# Redesigning an antibody against a LuxR-family regulator

The target, a LuxR-family regulatory protein from Paenibacillus, possibly a single domain of it: MSLDLQIIRINLYPVFKELKAKYGLTKRETQVIEALTIYGENNHNLGSRLKVSENTIKNHMSRILVKTKLSSARELQALILRSLMSFE

The starting antibody Fv: VH: QVQLQQPGAELVRPGASVKLSCKASGYTSRFEDYNWFKQRPDQGLEWIGRIKSLTGEAHYNQKFKDKAILTVDRSSSTAYMQLSSLTSEDSAVYYCTREGRTDNSVNALAYWGQGTSVTVSS VL: DVVMTQTPLSLPVSLGDQASISCRSSQTFSDEFGLNYLHWYLQKPGQSPKLLIYKVSKRASGVPDRFSGSGSGTDFTLKISRVEAEDLGVYFCSQFVNPLETFGGGTKLEIK

In silico complex, binder last:
């Protein structure tokens, strides 16, 4: 069995549920984090995907960063990656 | 329901280093952030820095960048702050803190240790 | 750099008086949607600070309703409608401006 096949299937729901609960994220803020994690898109493309304006994504991201006390989307992505690595 | 336990006092010599501990008990999360504050008499509260338990990544007040090193041991739920090259200016009470619960006091520092009084004397 | 300025530095009162404490931030936070992460703490002598008010106006658990917070932009106020002996101590405002945690210099509430 190749190693690549074993790393494809990661259940992300528990991580996002834990983050939502810990940081008091709204449903919409959680959706932004989920889409950022899965697709890694800029705010314009995230807005298209979530059917909202780019400014709406910027506002959600700003609120998320204040709630999590992170300085950037990159730090947020690193936090999520580290949480997945420690799940097992 | 979070309690933060800090030793009451540390007596140290000038030029030495000290490592202060902050042990968490009660409800804990791997996403815990620890903040550290310095309080000298009549000086108020100065933010030293914050460390994220899960990543070990720290942000520092520029004033303390060369004075303090923050670490965390997740297996023991203990945060540490090492202070180096101690002088009389470092004599103070040092607090560790954590943020409040998600639905009531997120972002606010709802949990405070009792503080460690560091005395630097010859 | 963010500076939080509290006035007055000392506030002598008689028990039962109303007290009002001001906090001013040197900058409006970048929260263009109106959220303010401004908090108030009380530190009694020999104790660590305790959270009183979070996000401008929300009382922490167990805080009596005689405490109220208000304000917006750069100007914030903590009011105590009837001061009791247990309310004496030093009051701090704080604001989070990523990544900084900034506290005001404190206001000592004391008996005349």
């Amino acid at each position: 069995m190749s190693l690549d096949l074993q790393i494809i299937r990661i259940n992300l729901y528990p991580v996002f549920k834990e983050l939502k609960a810990k940081y008091g994220l709204t449903k919409r803020e959680t959706q932004v984090i989920e889409a950022l994690t899965i697709y890694g898109e800029n705010n314009h493309n995230l807005g298209s995907r979530l059917k909202v304006s780019e400014n709406t994504i910027k506002n959600h991201m700003s609120r998320i960063l204040v709630k999590t006390k992170l300085s950037s989307a990159r730090e947020l992505q690193a936090l999520i990656l580290r949480s997945l690595m420690s799940f097992e | 329901q979070v309690q933060l336990q800090q030793p009451g006092a540390e007596l140290v010599r000038p030029g030495a280093s000290v490592k202060l501990s902050c042990k968490a008990s009660g409800y804990t999360s791997r996403f815990e952030d620890y903040n550290w504050f310095k309080q000298r008499p009549d000086q108020g509260l100065e933010w030293i820095g914050r460390i994220k338990s899960l990543t070990g990544e720290a942000h520092y007040n520029q004033k303390f960048k060369d004075k303090a090193i923050l670490t965390v041991d997740r297996s023991s739920s203990t945060a540490y702050m090492q202070l180096s090259s101690l002088t009389s200016e470092d004599s103070a009470v040092y607090y560790c803190t954590r943020e409040g619960r998600t639905d009531n006091s997120v972002n606010a520092l709802a949990y405070w240790g009792q503080g460690t009084s560091v005395t630097v004397s010859s | 750099d963010v500076v939080m300025t509290q006035t007055p530095l000392s506030l002598p009162v008689s028990l039962g008086d109303q007290a009002s404490i001001s906090c001013r931030s040197s900058q409006t936070f970048s929260d263009e949607f109106g959220l303010n992460y401004l908090h108030w703490y009380l530190q009694k002598p020999g104790q660590s600070p305790k959270l009183l008010i979070y996000k401008v106006s929300k009382r922490a658990s167990g805080v009596p309703d005689r405490f109220s917070g208000s304000g917006s932009g750069t100007d914030f106020t903590l009011k105590i409608s009837r001061v009791e002996a247990e309310d004496l101590g030093v009051y701090f405002c704080s604001q989070f401006v990523n990544p900084l945690e900034t506290f005001g210099g404190g206001t000592k509430l004391e008996i005349k």

The site is mostly helical. The heavy chain covers target E18 to Y23 and E75 to F87, the light chain lies along target N59 to V66, and both reach the target loop from K69 to S71. Antibody residues are labeled heavy or light and numbered sequentially along each chain.

Every structure and binding outcome here is computed, not measured. Each variant is built from, and compared with, the best design so far, called the parent.

## Light N98L

Suppose someone swaps in light N98L: is that an upgrade for binding? No, it is a predicted downgrade, and the parent stays. In CDR-L3, the asparagine hydrogen-bonds to the backbone of target L70 and rests against target S71. Leucine is similar in size but has no polar group, which may be why the variant finds no reliable pose.

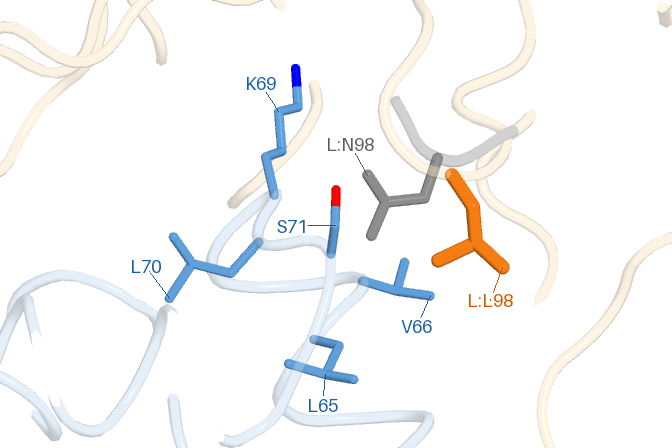
Light N98L overlaid on the parent's pose near target L70 and S71, with the old side chain gray, the new one orange and target residues blue. Throughout, dashed lines are the polar contacts of just the one model drawn; the text goes by what most predictions agree on, which may be fewer bonds.

## Heavy V106S

Would heavy V106S compromise the hold on the target? Unlikely; the modeled hold tightens, and this variant becomes the parent. The CDR-H3 valine leans on target Y23, whereas the smaller, polar serine makes no lasting contact in this model. The contacts alone do not explain the gain.

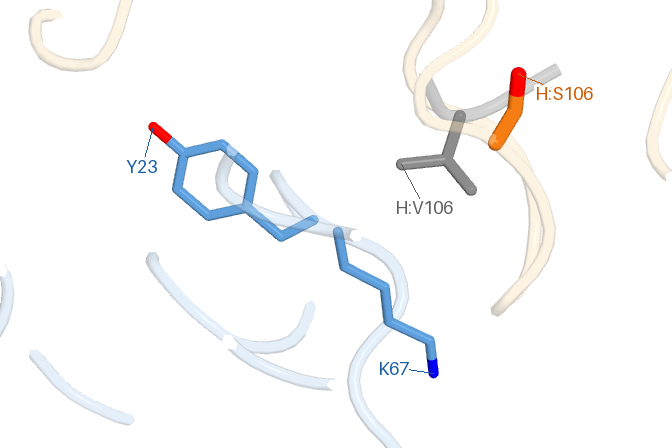
Heavy V106S near target Y23 and K67.

## Light F96Y

What is the effect of light F96Y on predicted binding? Positive, so the tyrosine is kept. Both rings sit in CDR-L3 against target V66 and K69. Elsewhere, heavy R74 loses a salt bridge to target E88, and light N98 loses its bond to the target L70 backbone. The added hydroxyl may suit this partly polar spot, but no new contact accounts for the improvement.

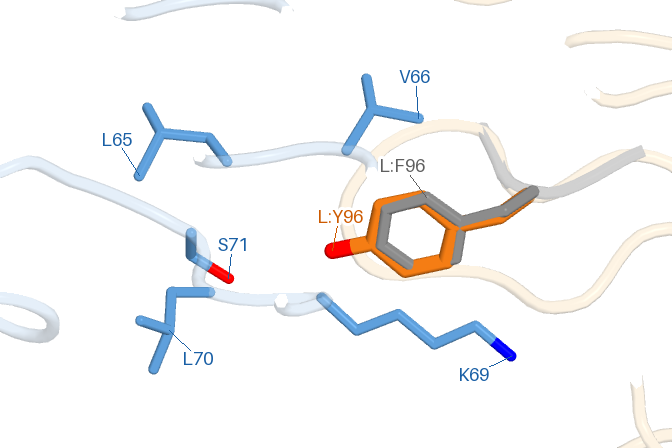
Light F96Y beside target V66 and K69.

## Light N98G/E101R

How should light N98G/E101R rank against the parent? Far below it in predicted binding, so both replacements are dropped. In the parent, light N98 hydrogen-bonds to target S71, and light E101 forms a salt bridge with target K69. Glycine removes the amide, and arginine puts a positive charge beside the lysine. Either could explain why no dependable pose emerges.

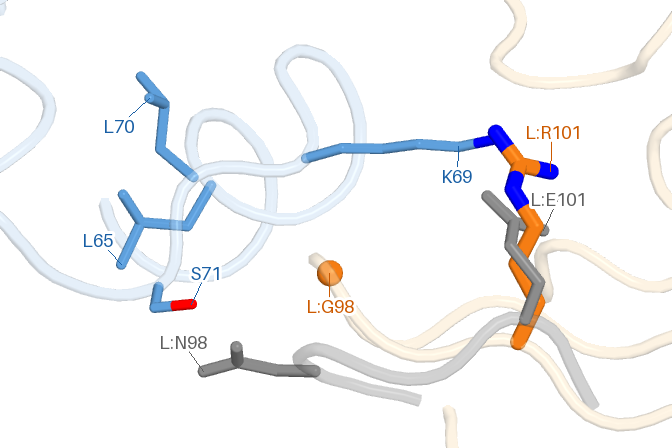
Light N98G/E101R overlaid on the parent's pose near target K69, L70 and S71.

## Heavy E57L/D103G

If heavy E57L/D103G is swapped in, is that an upgrade? Yes, a predicted upgrade, and both carry forward. In CDR-H2, heavy E57 sits close to the like-charged target E75; leucine removes that repulsion and nestles against it. In CDR-H3, heavy D103 has no stable contact, while the glycine makes backbone-to-backbone hydrogen bonds with target A21 and K22, perhaps because it lets the loop approach closely.

Light L35 also gains contact with target R63, while light N98 and E101 lose packing on target S71 and K69, respectively. Neither replacement can take the credit alone.

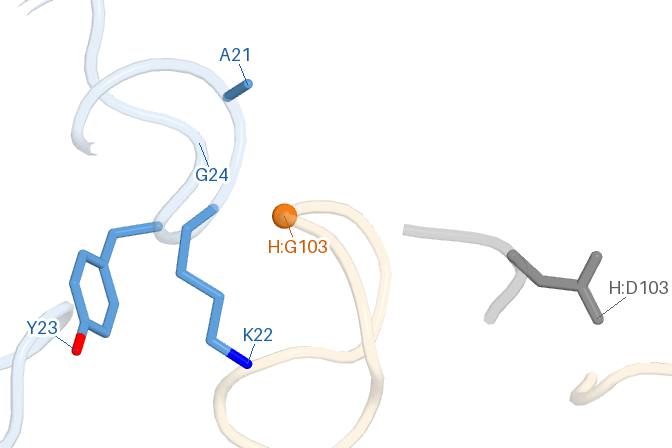
Heavy D103G near target A21 and K22, with the old binder overlaid on the variant's pose.

## Heavy R101E and light S30N/F33L

Is heavy R101E with light S30N/F33L likely to weaken the hold? No, the hold is expected to tighten, and all three enter the parent. Heavy 101 only grazes target K22 before and after, though a negative charge should suit a lysine neighbor better. In CDR-L1, light N30 brushes target V66, where serine had no settled contact. Light F33 lies against target N59 and R63; the leucine instead meets target S62 and hydrogen-bonds to R63 through its backbone. Their separate shares are unknown.

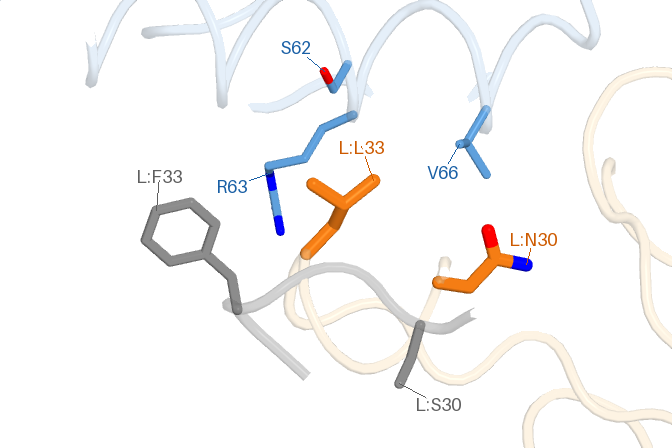
Light S30N/F33L near target S62, R63 and V66, with the old binder overlaid on the variant's pose.

## Heavy K52D/S106W

What effect does heavy K52D/S106W have on predicted binding? A strongly negative one, and the parent stands. In CDR-H2, heavy K52 hydrogen-bonds to the backbone of target T68 and lies along target L70. Heavy S106 by now bonds to the backbone of target K22. The variant has no trustworthy pose. Short, negative aspartate is a poor partner for a backbone carbonyl, and tryptophan may crowd a spot where serine outperforms valine.

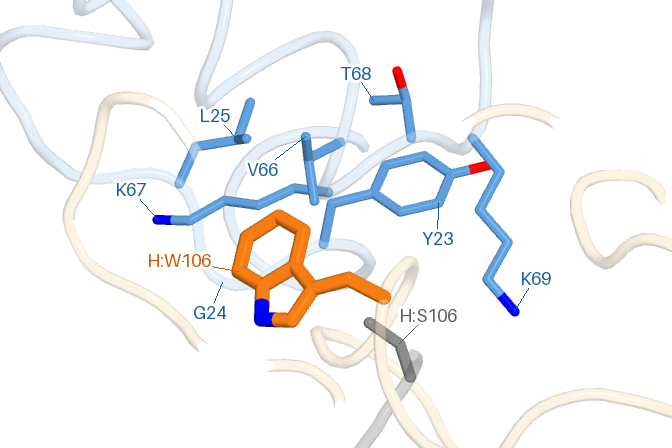
Heavy S106W overlaid on the parent's pose near target Y23, K67 and T68.

## Light V97I

Where does light V97I rank against the parent? About level in predicted binding, so valine stays. Neither side chain keeps contact with the target, although their CDR-L3 neighbors do. An extra carbon here apparently has nothing on the target to grip.

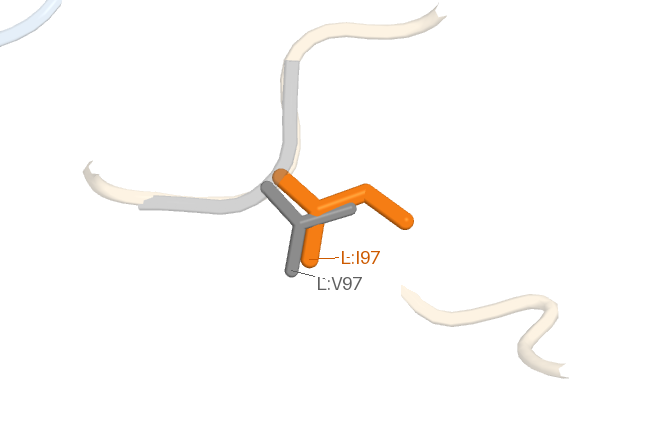
Light V97I, with no target residue close enough to draw.

## Light D31E

Suppose light D31E goes in: is binding upgraded? No, the prediction is more of a wash, and the replacement is not kept. This CDR-L1 position makes no sustained target contact with either acid, so lengthening the side chain while keeping its charge probably changes little.

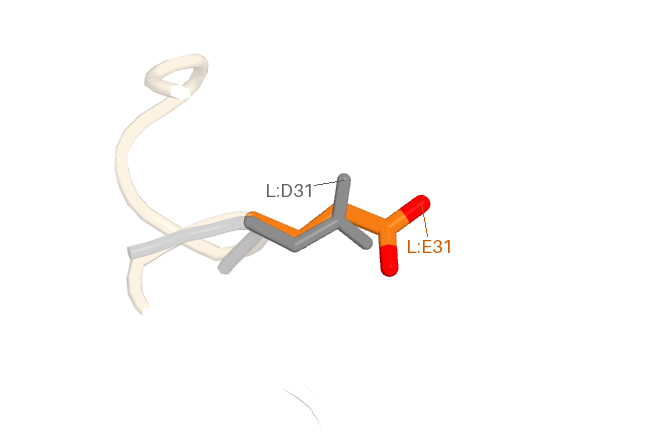
Light D31E, with no target residue near enough to show.

## Heavy A58V/N104D

Would heavy A58V/N104D loosen the binder's grip? Probably not; the computed grip tightens, giving a new parent. Neither position, in CDR-H2 and CDR-H3 respectively, holds a target contact before or after. Nearby, however, the backbone of heavy E101 gains a hydrogen bond to target K22, and heavy T102 settles against target A21. The benefit may be indirect, through the shape of CDR-H3, and cannot be assigned to one replacement.

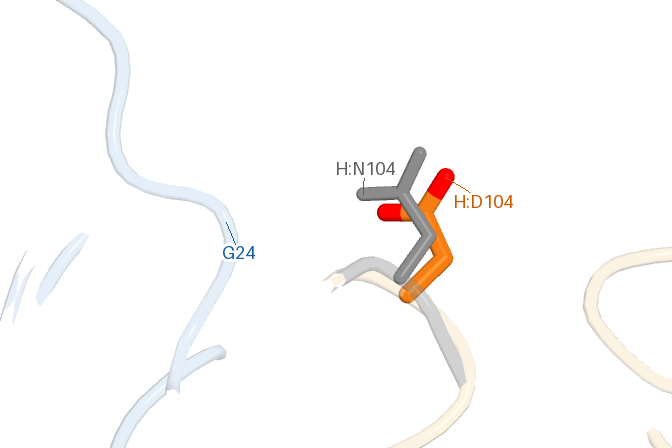
Heavy N104D near target G24.

## Heavy F31W/T55Q/N107Y

How does heavy F31W/T55Q/N107Y affect modeled binding? Negatively, so the parent is retained. In CDR-H1, heavy F31 fits among target E18, L19, K22, Y23, L79 and S83. Tryptophan adds a hydrogen bond to E18 but stops packing against Y23. Heavy Q55 trades threonine's contacts with target R82 for target A78 and the E75 backbone. Heavy Y107 keeps the backbone bond to target K69 and adds contacts with target Y23 and K67.

Elsewhere, heavy R50 comes close to the like-charged target K69, heavy L54 loses its backbone bond to target R82, and light Y37 and N98 lose packing. The larger side chains may gain local contacts at the expense of the overall fit.

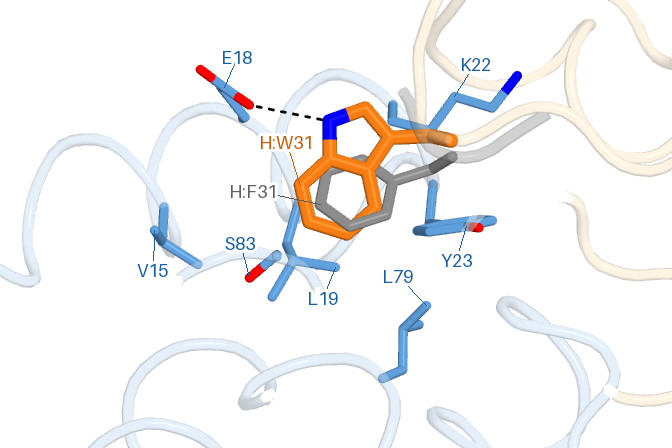
Heavy F31W among target E18, L19, K22, Y23, L79 and S83.

## Heavy T55A

How does heavy T55A compare with the parent? It is roughly level in computed binding, and threonine remains. The CDR-H2 threonine touches target L79 and R82 and bonds to R82 through its backbone, while alanine keeps only the L79 contact. This position's contacts with R82 therefore seem dispensable.

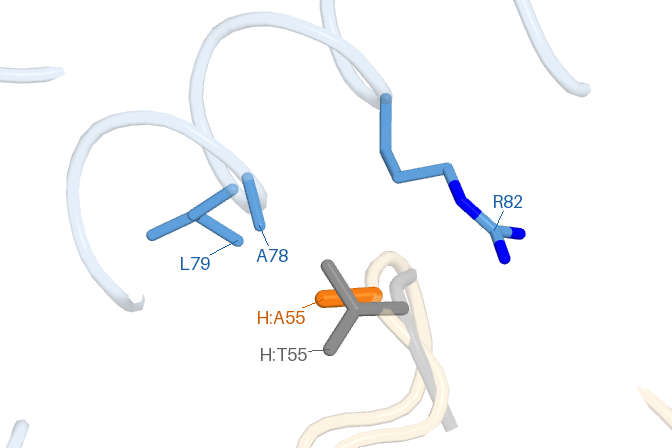
Heavy T55A beside target A78, L79 and R82.

## Heavy G100R and light Y96R

Would swapping in heavy G100R with light Y96R be an upgrade? No, it is a large predicted downgrade, and both are discarded. The backbone of heavy G100 hydrogen-bonds to target K22, and the ring of light Y96 covers target V66 and K69. The variant yields no convincing pose. Each arginine brings a long, positive side chain toward a target lysine, so repulsion or crowding at either site could be responsible.

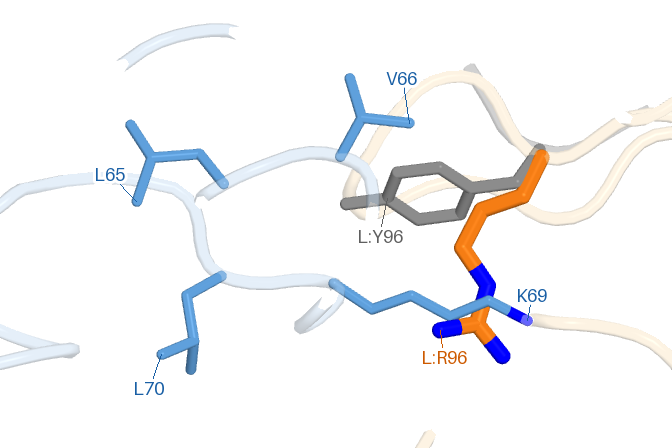
Light Y96R overlaid on the parent's pose near target V66 and K69.

## Heavy L54V

Is heavy L54V likely to compromise the hold? No, the modeled hold stays about the same, and the parent keeps leucine. Both CDR-H2 side chains rest on target L79, R82 and S83. Valine loses the backbone bond to R82, while heavy S29 and R30 gain contacts with target E18. Either aliphatic residue seems able to cover this patch.

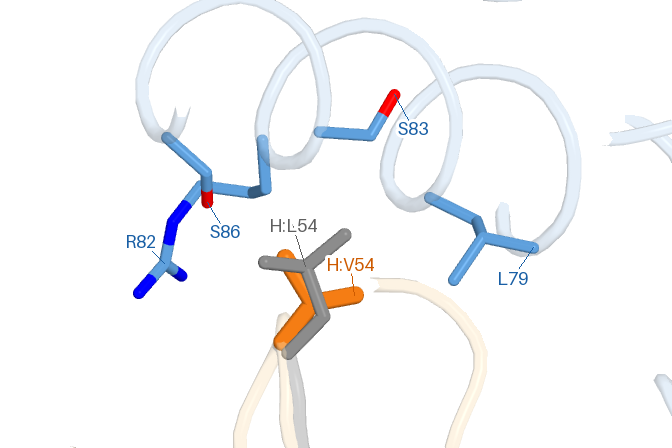
Heavy L54V against target L79, R82 and S83.

## Heavy F31L/G103L

What does heavy F31L/G103L do to predicted binding? The effect is sharply negative, so neither is adopted. Heavy L31 still touches target E18, L19 and K22 and keeps its backbone bond to Y23, but loses the ring's packing on Y23, L79 and S83. Heavy L103 gives up glycine's backbone bonds with target A21 and K22. Contacts from heavy E101, heavy T102 and light Y37 also disappear. One leucine is plausibly too small for its pocket and the other too bulky for its loop.

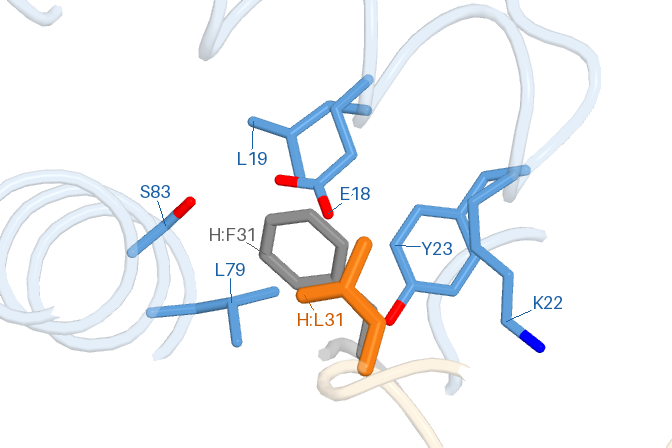
Heavy F31L among target L19, K22, Y23, L79 and S83.

## Heavy R30F/L54W/T55Y

How should heavy R30F/L54W/T55Y be ranked? About level with the parent in predicted binding, so the parent is unchanged. Heavy F30 exchanges arginine's salt bridge to target E18 and its contacts with target S83 for packing on target S86 and F87. Heavy W54 only skims target R82 and S86, abandoning leucine's close fit. Heavy Y55 keeps threonine's contacts and extends to target E75 and A78. Heavy R98 also nears the like-charged target K22, and heavy T102 leaves target A21. Gains and losses may cancel.

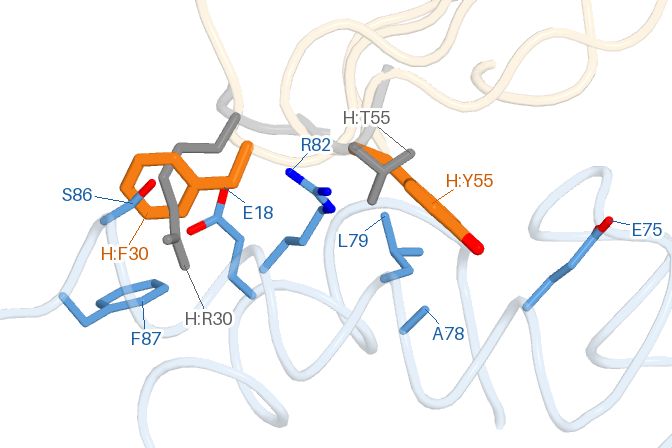
Heavy R30F/T55Y near target E18, E75, L79, R82 and F87.

## What this target wants from a binder

The best design carries heavy E57L/A58V/R101E/D103G/N104D/V106S and light S30N/F33L/F96Y. It is predicted to bind far better than the start, with a confidently modeled interface.

Its sequence: VH: QVQLQQPGAELVRPGASVKLSCKASGYTSRFEDYNWFKQRPDQGLEWIGRIKSLTGLVHYNQKFKDKAILTVDRSSSTAYMQLSSLTSEDSAVYYCTREGETGDSSNALAYWGQGTSVTVSS VL: DVVMTQTPLSLPVSLGDQASISCRSSQTFNDELGLNYLHWYLQKPGQSPKLLIYKVSKRASGVPDRFSGSGSGTDFTLKISRVEAEDLGVYFCSQYVNPLETFGGGTKLEIK

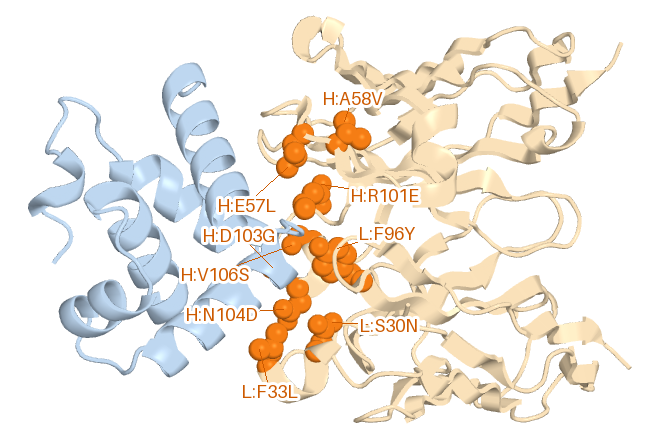
The final complex, with the target pale blue, the binder pale orange and side chains that differ from the start as orange spheres.

The predictions favor phenylalanine at heavy 31, bridging the target helices that carry L19 and L79. They also favor small residues at heavy 100, 103 and 106, where CDR-H3 hydrogen-bonds along target A21 and K22. Around target K69, the preferred design has acids at heavy 99 and light 101, tyrosine at light 96, asparagine at light 98 beside target S71, and lysine at heavy 52 for the target T68 backbone. It places uncharged heavy L57 by target E75, and light L33, L35 and Y37 along the target helix from S62 to K67.

Heavy 54 and 55 tolerate smaller side chains, and conservative replacements at light 31 and 97 make little difference. The predictions argue against new positive charges near target K22 or K69, bulk at the small CDR-H3 positions, and loss of the amide at light 98. Most of these preferences come from combined replacements, so they are less certain for any single position.